The target is Metaxin-2 from Aphidomorpha.

Target sequence: MADFKTSSSILTKECLRTQICGESEWPKNTVLYQPYETEQILLPDNSKCLSVKTFLKMAGLEFIVEARENAEYMSPHRGKVPFIKAGQFLVADFEPIVNFAQSKGYSLSTHLDEAQKWDLRVYMALVNNVLLNAEIYVTWNHELTYKELTKPRYSSVYPFPLNHWATYYKRREMLSHLDVLGWKKKTLDEVFKEVERICESLSNFLADKKYFFGEKPTDLDALVFGHLFSIITTPLLNNRFAATIRAYDNLVQLCVRIETEFYQSRIL

Starting minibinder: GREDVIDALRELIDIMRRRDASEAEIDQAFVDLAAAVLMQGGDERLLRRLRETRRRLGFDDRADPEEIIAYLEDFLEEVERR

Predicted structure:
């Protein structure tokens, strides 16, 4: 029995280092709540859900996904999906969830210098201001898409005639959001020109790098993946949105790399 | 587009003129300006102006607020002429 004490001491030291450095207050039974993916979820919500899932996977944080038809109603922030239940905490939306993880000692941005942290914030604002609004526009403002895809999917959890009223008020809320930001009056062509501009900016920033800031992913990589992958893979009445993204080879390859590295099976 | 850059510049100037503005307010207004500039298709002149704005707003060696405002007003005039 060669050197049980030395082997035991080494193993104990390694366990303690793992516990101190890798083990944290992250709750073991964390649940991510979202709408059903096949029958219910709409593109803007799917983008947000995928962004959060990708962030948690990149940070090495455990969670399970629980689909609920009433997830939007259960959320601690009205209408915001996804949300997580982490221990006794309910946290909704991408940035609050990132901040919550940081408060538990998990961050994807601690290696960035101040200039890079500034760039992170700027590009995340760009995605939130352009891609999300384009997704909302196509989903809720474009009349044919609303009638043929959005309304049937959104109203599926409500009985007649309540489904008409619930859907009407949700659409009014979404269109009001676009109106405040000056997007409601845009034509579809103008919306896709904005999408082209953000894709060009993101493509130029990524260049030939593995991730936006180099060899390690950050919050930006999770956010961009969630939006771009959702746009590419969501069946819409026309493929113009996805086709616009597909024109940018390095962005498509980023999505492929992230899917391959962080997801064990294809996400739809 | 160009109007978004103009609006963001005006907002940052207005915030800088408020002597009680917090660093967080200034920082957020600058982030909004940066997002607007990046949407101009990589316009190199605007990017240079944005970098210079960032430099003047530096946390430890921030220039006199009146000098920064003067720079921003010149930047705004350049954008408005285009």
């Amino acid at each position: 029995m060669a050197d049980f004490k030395t082997s035991s001491s080494i193993l104990t030291k390694e366990c303690l280092r793992t516990q101190i450095c890798g083990e944290s207050e992250w709750p073991k039974n964390t649940v991510l709540y979202q709408p059903y993916e096949t029958e219910q979820i709409l593109l803007p919500d799917n983008s947000k859900c995928l962004s959060v899932k990708t962030f948690l996977k990149m940070a090495g944080l455990e969670f399970i996904v629980e689909a609920r038809e009433n997830a939007e109603y259960m959320s601690p922030h009205r209408g915001k999906v996804p949300f997580i239940k982490a221990g006794q905490f309910l946290v909704a939306d991408f940035e609050p969830i990132v901040n919550f993880a940081q408060s538990k000692g998990y961050s994807l941005s601690t290696h960035l210098d101040e200039a890079q942290k500034w760039d992170l914030r700027v590009y995340m604002a760009l995605v939130n201001n352009v891609l999300l609004n384009a997704e909302i526009y196509v989903t809720w403002n474009h009349e044919l898409t609303y009638k043929e895809l959005t309304k049937p999917r959104y109203s599926s959890v409500y009985p007649f005639p309540l489904n008409h009223w619930a859907t009407y008020y949700k659409r009014r809320e979404m269109l009001s959001h676009l109106d405040v930001l000056g997007w409601k009056k845009k034509t579809l062509d103008e919306v896709f020109k904005e999408v082209e501009r953000i894709c060009e900016s993101l493509s130029n920033f990524l260049a030939d790098k593995k991730y936006f800031f180099g060899e390690k992913p950050t919050d930006l990589d999770a956010l961009v993946f969630g939006h771009l992958f959702s746009i590419i893979t969501t069946p819409l009445l026309n493929n113009r949105f996805a086709a616009t993204i597909r024109a940018y080879d390095n962005l498509v390859q980023l999505c492929v790399r992230i899917e391959t590295e962080f997801y064990q099976s294809r996400i739809l | 587009g160009r109007e978004d850059v103009i609006d963001a510049l005006r907002e940052l100037i207005d915030i800088m003129r408020r002597r009680d503005a917090s660093e967080a307010e200034i920082d957020q207004a600058f982030v909004d300006l940066a997002a607007a500039v990046l949407m101009q298709g990589g316009d190199e002149r605007l990017l240079r102006r944005l970098r210079e704005t960032r430099r003047r707003l530096g946390f430890d060696d921030r220039a006199d607020p009146e000098e920064i405002i003067a720079y921003l007003e010149d930047f705004l005039e350049e954008v408005e002429r285009r």

Every structure and outcome below is a computed prediction, and none has been checked at the bench.

Is the R54E variant a stronger binder than the starting design? No, it is predicted to be weaker. The swap turns a positive side chain on the binder's third helix negative. Neither version has a reliably modelled position on the target, so there are no contacts to explain the drop. The starting design remains the parent, the best design so far and the basis for the next trial.

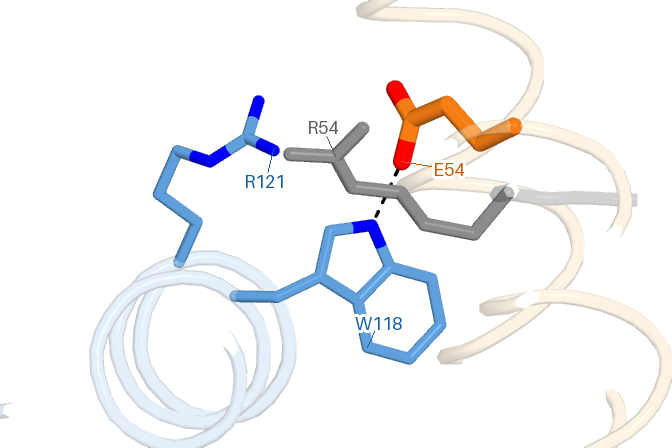
R54E near target W118 and R121, with the old side chain overlaid in gray, the new one in orange and target residues in blue. Here and below, any dashes link polar atoms that lie close in one sampled model; some don't hold up in repeat predictions, and the text doesn't count them.

Would R54F disrupt binding to the target? Yes, predicted binding suffers. This time an uncharged aromatic ring replaces the same arginine. The binder's placement is still uncertain, which leaves the cause open, and the parent keeps R54.

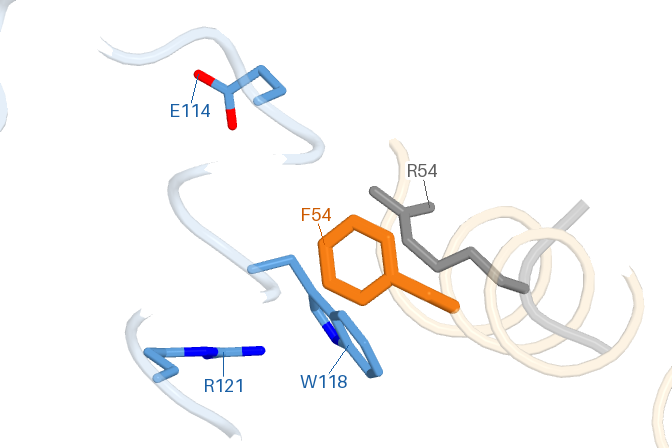
R54F beside target E114, W118 and R121.

If we swap in F30Y, L38W and M39K, does the binder hold onto the target any differently? Yes, its computed hold weakens. These swaps add a hydroxyl, a bulky ring and a positive charge to the binder's second helix. With three changes and no dependable complex, none can be singled out, and all are dropped.

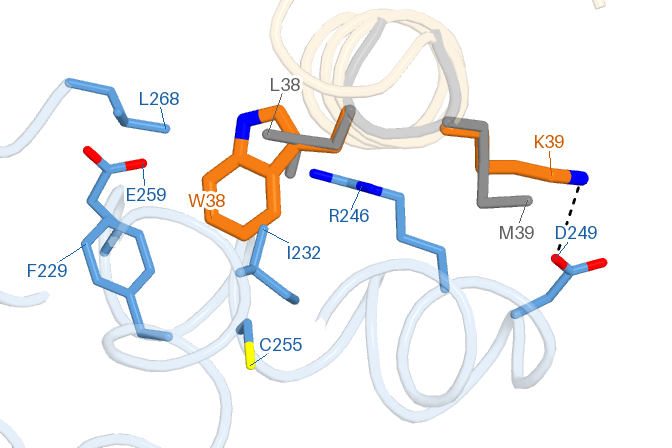
L38W and M39K with the old binder overlaid, among target residues including F229, I232, R246 and E259.

Is V31E positive, negative or null for affinity? Negative, the prediction says. A small hydrophobic side chain on the binder's second helix becomes an acid. Again neither design settles convincingly on the target, so the structures offer no reason, and the swap is discarded.

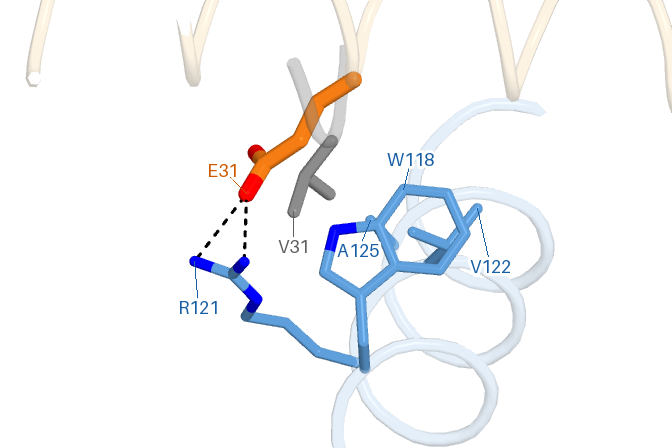
V31E with target W118, R121, V122 and A125.

Is M39E likely to strengthen binding? Yes, it is predicted to, and the binder now has a well-defined place on the target's helices. Its new E39, on the second helix, rests against target L126 and V130, hydrogen-bonds to N129 and makes a backbone hydrogen bond with R197. Glutamate may suit this mixed surface because its carbon stem can meet hydrophobic neighbours while its tip finds a polar partner. This variant becomes the parent.

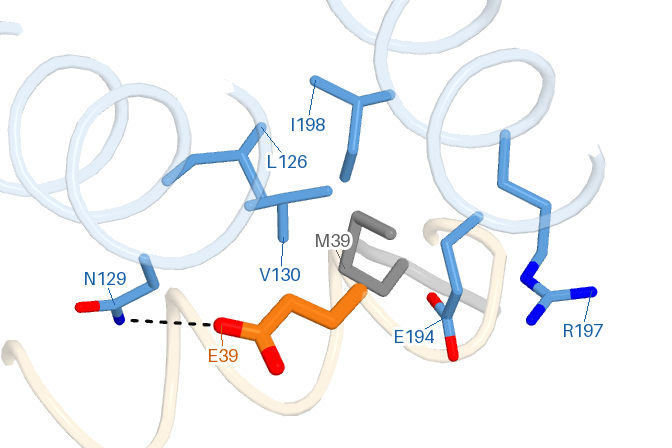
M39E among target L126, N129, V130, E194, R197 and I198.

Is the variant with V31I, L38R, E39M and R54H a stronger binder than the parent? Yes, it is modelled as stronger, and all four swaps carry forward. Binder I31 touches target W118, R121 and V122, as valine did. Binder R38 gives up leucine's contact with target L126, but stays against Y123, hydrogen-bonds to it and forms a salt bridge with D119. The restored M39 loses the bond to target N129 while extending its packing to R197 and I198.

On the third helix, H54 keeps arginine's contact with target W118, shedding both a salt bridge to E114 and a close approach to the like-charged R121. Relief of that repulsion may help, though this trial cannot divide the credit. Other contacts shift too: binder D32 picks up target N129 and binder A35 meets target A125, while binder R51 loses its bridge to target D119.

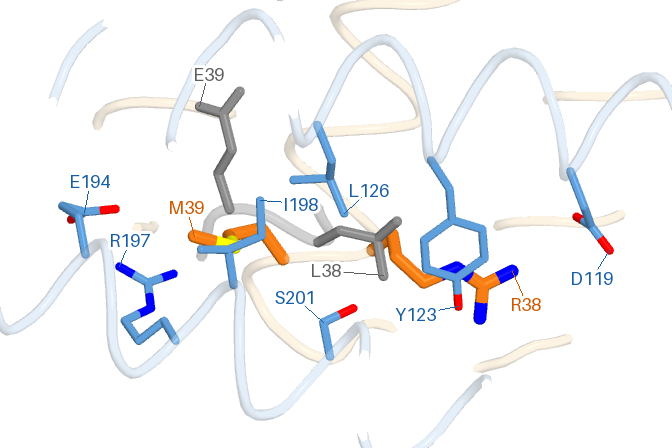
E39M and L38R with target residues including D119, Y123, L126, R197 and I198.

Would D27E disrupt binding? Yes, binding is expected to weaken. D27, on the binder's second helix, forms a salt bridge with target R121. Glutamate, one carbon longer, keeps that bridge and also lies against the arginine, but binder A35 loses touch with target A125. The extra length may nudge the helix in a way this parent accommodates poorly. D27 stays.

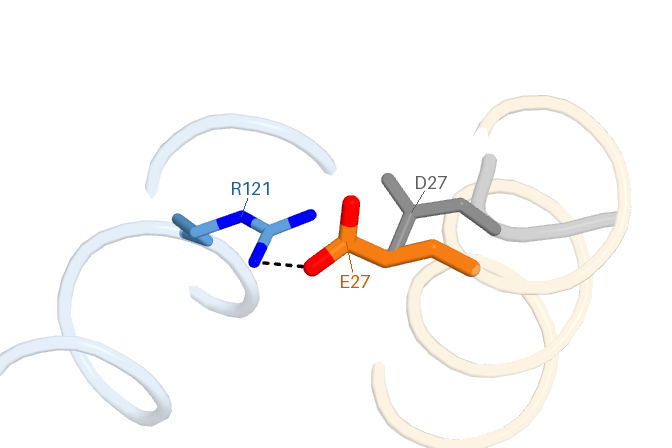
D27E next to target R121.

If we swap in D27E, R38L and M39E together, does the binder's hold change? Yes, its predicted hold is far weaker, and it no longer docks reliably. In the parent, these second-helix positions supply salt bridges to target R121 and D119 and packing around target L126 and V130. E39 helped earlier in a different sequence, but its role here cannot be separated from the other two swaps. The parent stands.

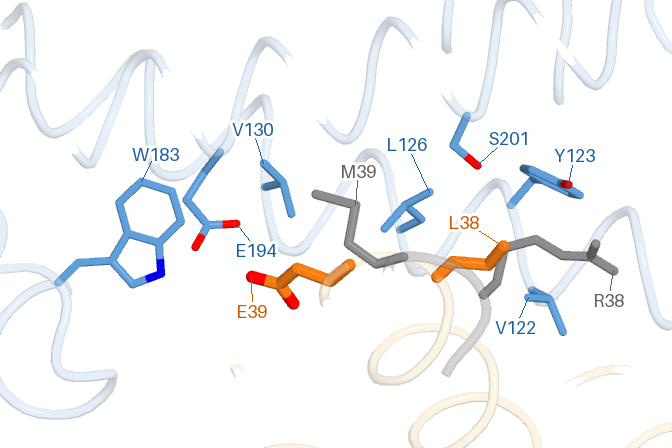
M39E and R38L with target residues including V122, Y123, L126 and V130.

How does A35F rate for affinity: positive, negative or null? Strongly negative, by prediction. The parent's A35, on the second helix, tucks against target A125 and L126, whereas the phenylalanine variant has no trustworthy placement. A large, rigid ring probably needs more room than this spot offers, and alanine is retained.

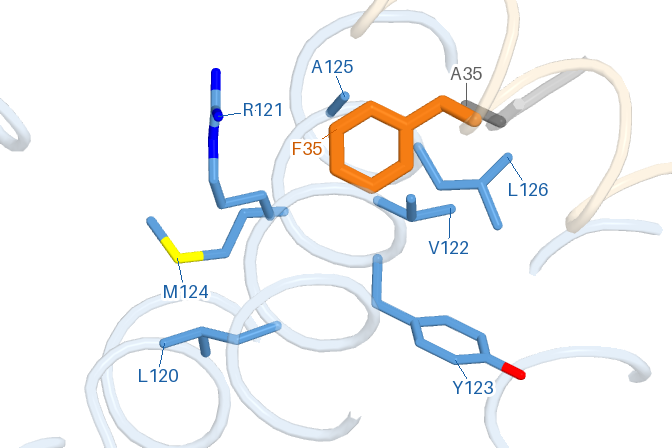
A35F laid onto the parent's pose, beside target residues L120 through L126.

Are F30I, L50F and R51K together likely to strengthen binding? No, they are predicted to weaken it greatly. In the parent, F30 on the second helix has no consistent target contact. On the third, L50 grazes target W118 and R51 lies against target A115 and W118. The variant's position becomes uncertain, perhaps because the fit around that tryptophan is disturbed, but no single swap can be blamed and none is kept.

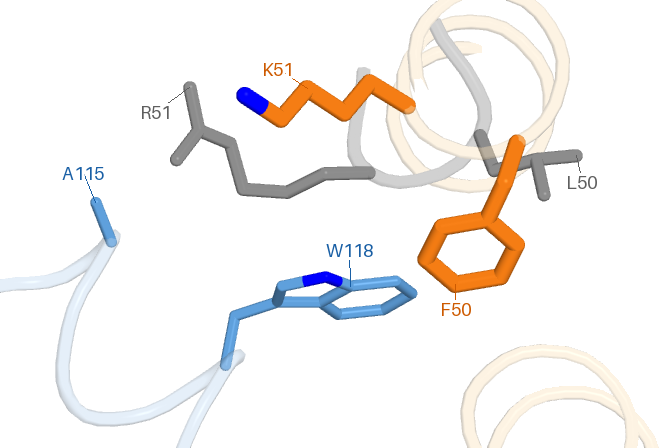
R51K and L50F laid onto the parent's pose, near target A115 and W118.

Is the R51F variant a stronger binder than the parent? No, the two are computed to be about equivalent. Phenylalanine preserves this third-helix position's contacts with target A115 and W118 and adds E114, while binder A35 slips away from target A125. In this parent, a ring seems able to stand in for arginine's long stem, with little need for the charge. With no clear gain, R51 stays.

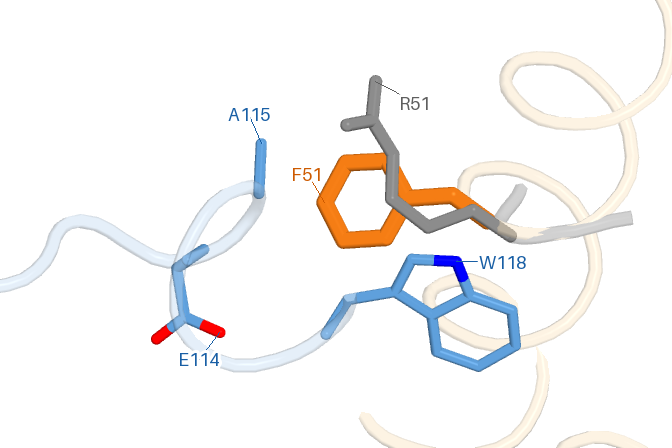
R51F alongside target E114, A115 and W118.

Would R38L disrupt binding to the target? No, it enhances predicted binding. Returning to leucine on the second helix sacrifices the salt bridge to target D119 and the hydrogen bond to Y123, but the side chain now nestles against both Y123 and L126. Binder H54 also trades packing against target W118 for a hydrogen bond to it. Covering a hydrophobic patch may be worth more here than polar bonds that must compete with water.

This becomes the parent. It differs from the start only by V31I and R54H, so that pair is enough to give a well-defined modelled complex.

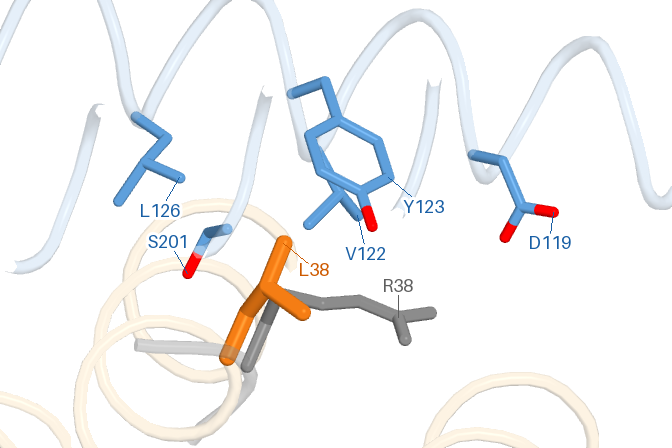
R38L among target D119, V122, Y123, L126 and S201.

If we put D27E into this parent, does the binder hold on any differently? Yes, it is predicted to lose much of its hold. Aspartate pairs with target R121, while the glutamate variant cannot be placed with confidence. The contacts do not explain why so small a change costs so much, and it is dropped. This variant is also the earlier D27E, R38L and M39E design without M39E, so a large loss does not require that swap.

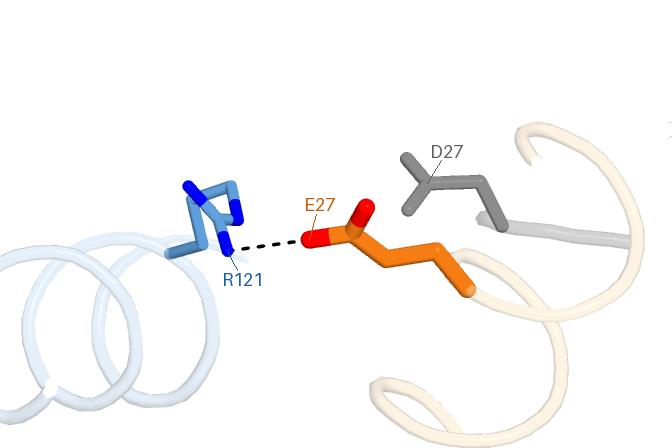
D27E and the target's R121.

Is R19G positive, negative or null for affinity? Negative, according to the calculation. Binder position 19 lies in a loop and makes no lasting target contact with either residue, yet binder L38 loses its contact with target L126. Glycine might loosen the loop and affect the helices indirectly, though that is only a guess. The parent keeps R19.

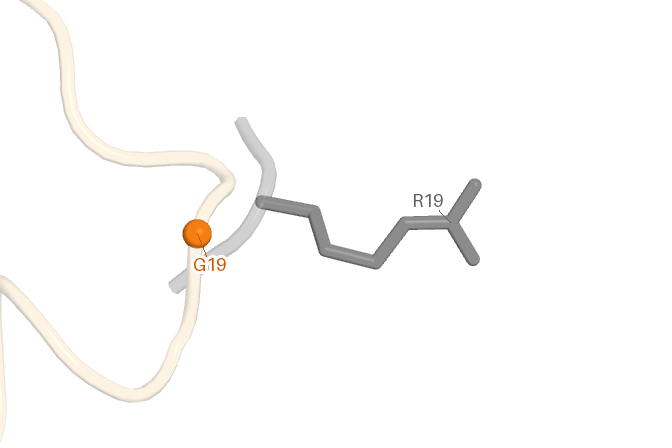
R19G, with no target residue close enough to be drawn.

Is A35E likely to strengthen binding? No, predicted binding falls sharply, and the complex becomes ill-defined. The swap puts a charge where the binder's second helix meets target A125 and L126. Pulling a carboxylate out of water to face those nonpolar side chains is probably costly. The parent is unchanged.

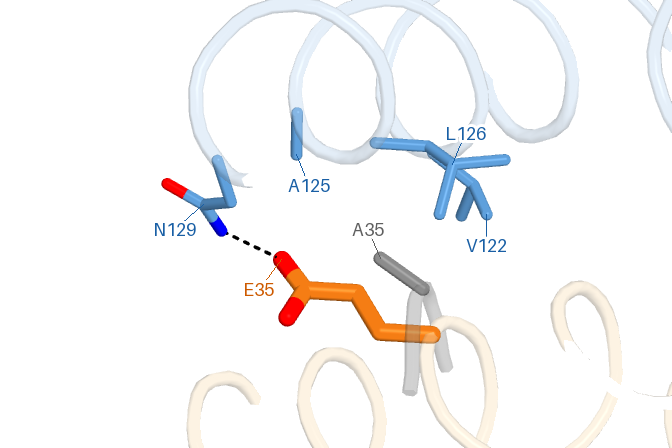
A35E near target V122, A125, L126 and N129.

Is the variant with D27E, A35I and F59P a stronger binder than the parent? Yes, it is computed to be stronger, and it becomes the parent. On the second helix, E27 keeps the salt bridge to target R121 and adds a hydrogen bond to W118, while I35 takes over alanine's contacts with target A125 and L126. P59, in a binder loop, has no regular target contact, like the phenylalanine before it.

Elsewhere, binder H54 regains its packing against target W118, and binder D4 is no longer near the like-charged target E194. Binder D32 and L38 lose their contacts with target N129 and L126, respectively. Since D27E alone was very harmful, one or both companions must change how it plays out. Isoleucine may fill the space at position 35 without a ring or a charge, but no trial tests it alone.

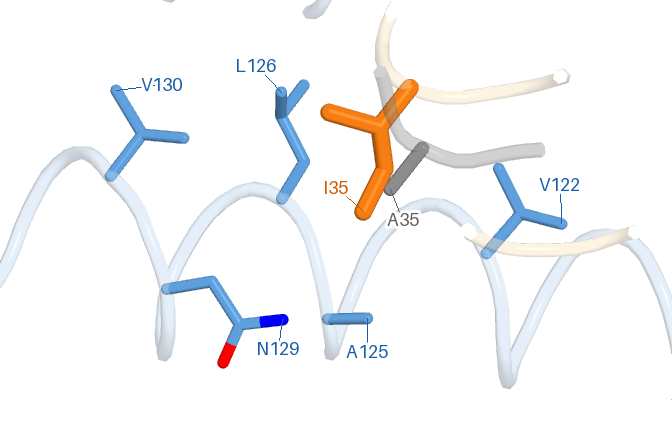
A35I with target V122, A125, L126, N129 and V130.

Would E27W, I35H and R51N disrupt binding? Yes, predicted binding is badly disrupted, leaving no reliable arrangement of the two proteins. The swaps remove the charges behind two salt bridges, from binder E27 to target R121 and from binder R51 to target D119. They also put a polar ring where I35 meets target A125 and L126. Any of these could contribute, and all are discarded.

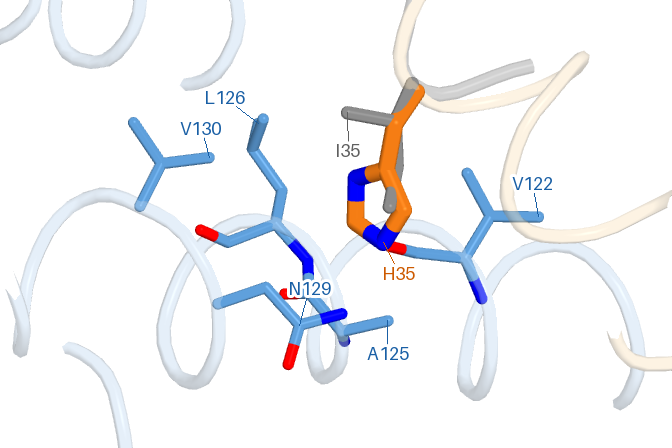
I35H laid onto the parent's pose, near target V122, A125, L126, N129 and V130.

The best design overall comes from the D27E, A35I and F59P trial and also carries V31I and R54H. It is predicted to bind far better than the start, with a confidently modelled interface.

Final sequence: GREDVIDALRELIDIMRRRDASEAEIEQAFIDLAIAVLMQGGDERLLRRLRETHRRLGPDDRADPEEIIAYLEDFLEEVERR

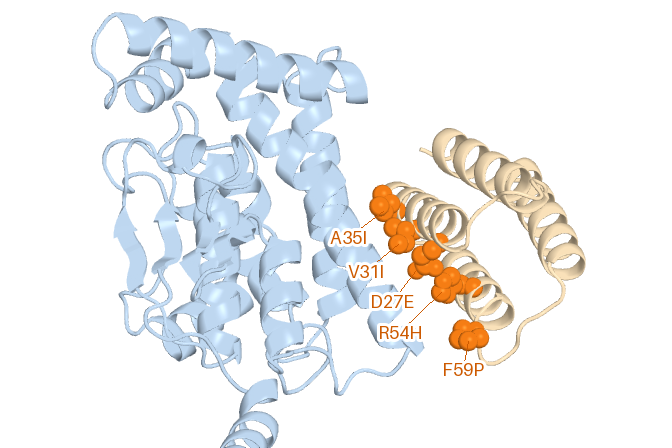
The final complex, with the target in pale blue, the binder in pale orange and side chains that differ from the start as orange spheres.

For this target, the predictions favor a hydrophobic stripe along the binder's second helix. Binder I31 and A34 cover target V122, with A34 also meeting W118. Binder I35 sits against target A125 and L126, L38 against target Y123, and M39 reaches across target L126, E194, R197 and I198. Leucine does better than arginine at 38, despite making no salt bridge. Position 39 is less settled, since glutamate improves the starting design but the best designs carry methionine.

Around that stripe, the favored design has an acid at 27 facing target R121 and an arginine at 51 facing target D119, although phenylalanine at 51 does about as well in an earlier parent. Target W118 is a hub, with packing from binder L50 and H54 and hydrogen bonds from binder E27 and H54.

The predictions argue against a large ring or an acid at binder position 35, where alanine and isoleucine are accommodated. They also disfavor glycine at 19 and, in the starting design, glutamate at 31 or glutamate or phenylalanine at 54. The best length for the acid at 27 depends on the rest of the binder: glutamate is worse both times it is tried alone, and comes out ahead only alongside A35I and F59P.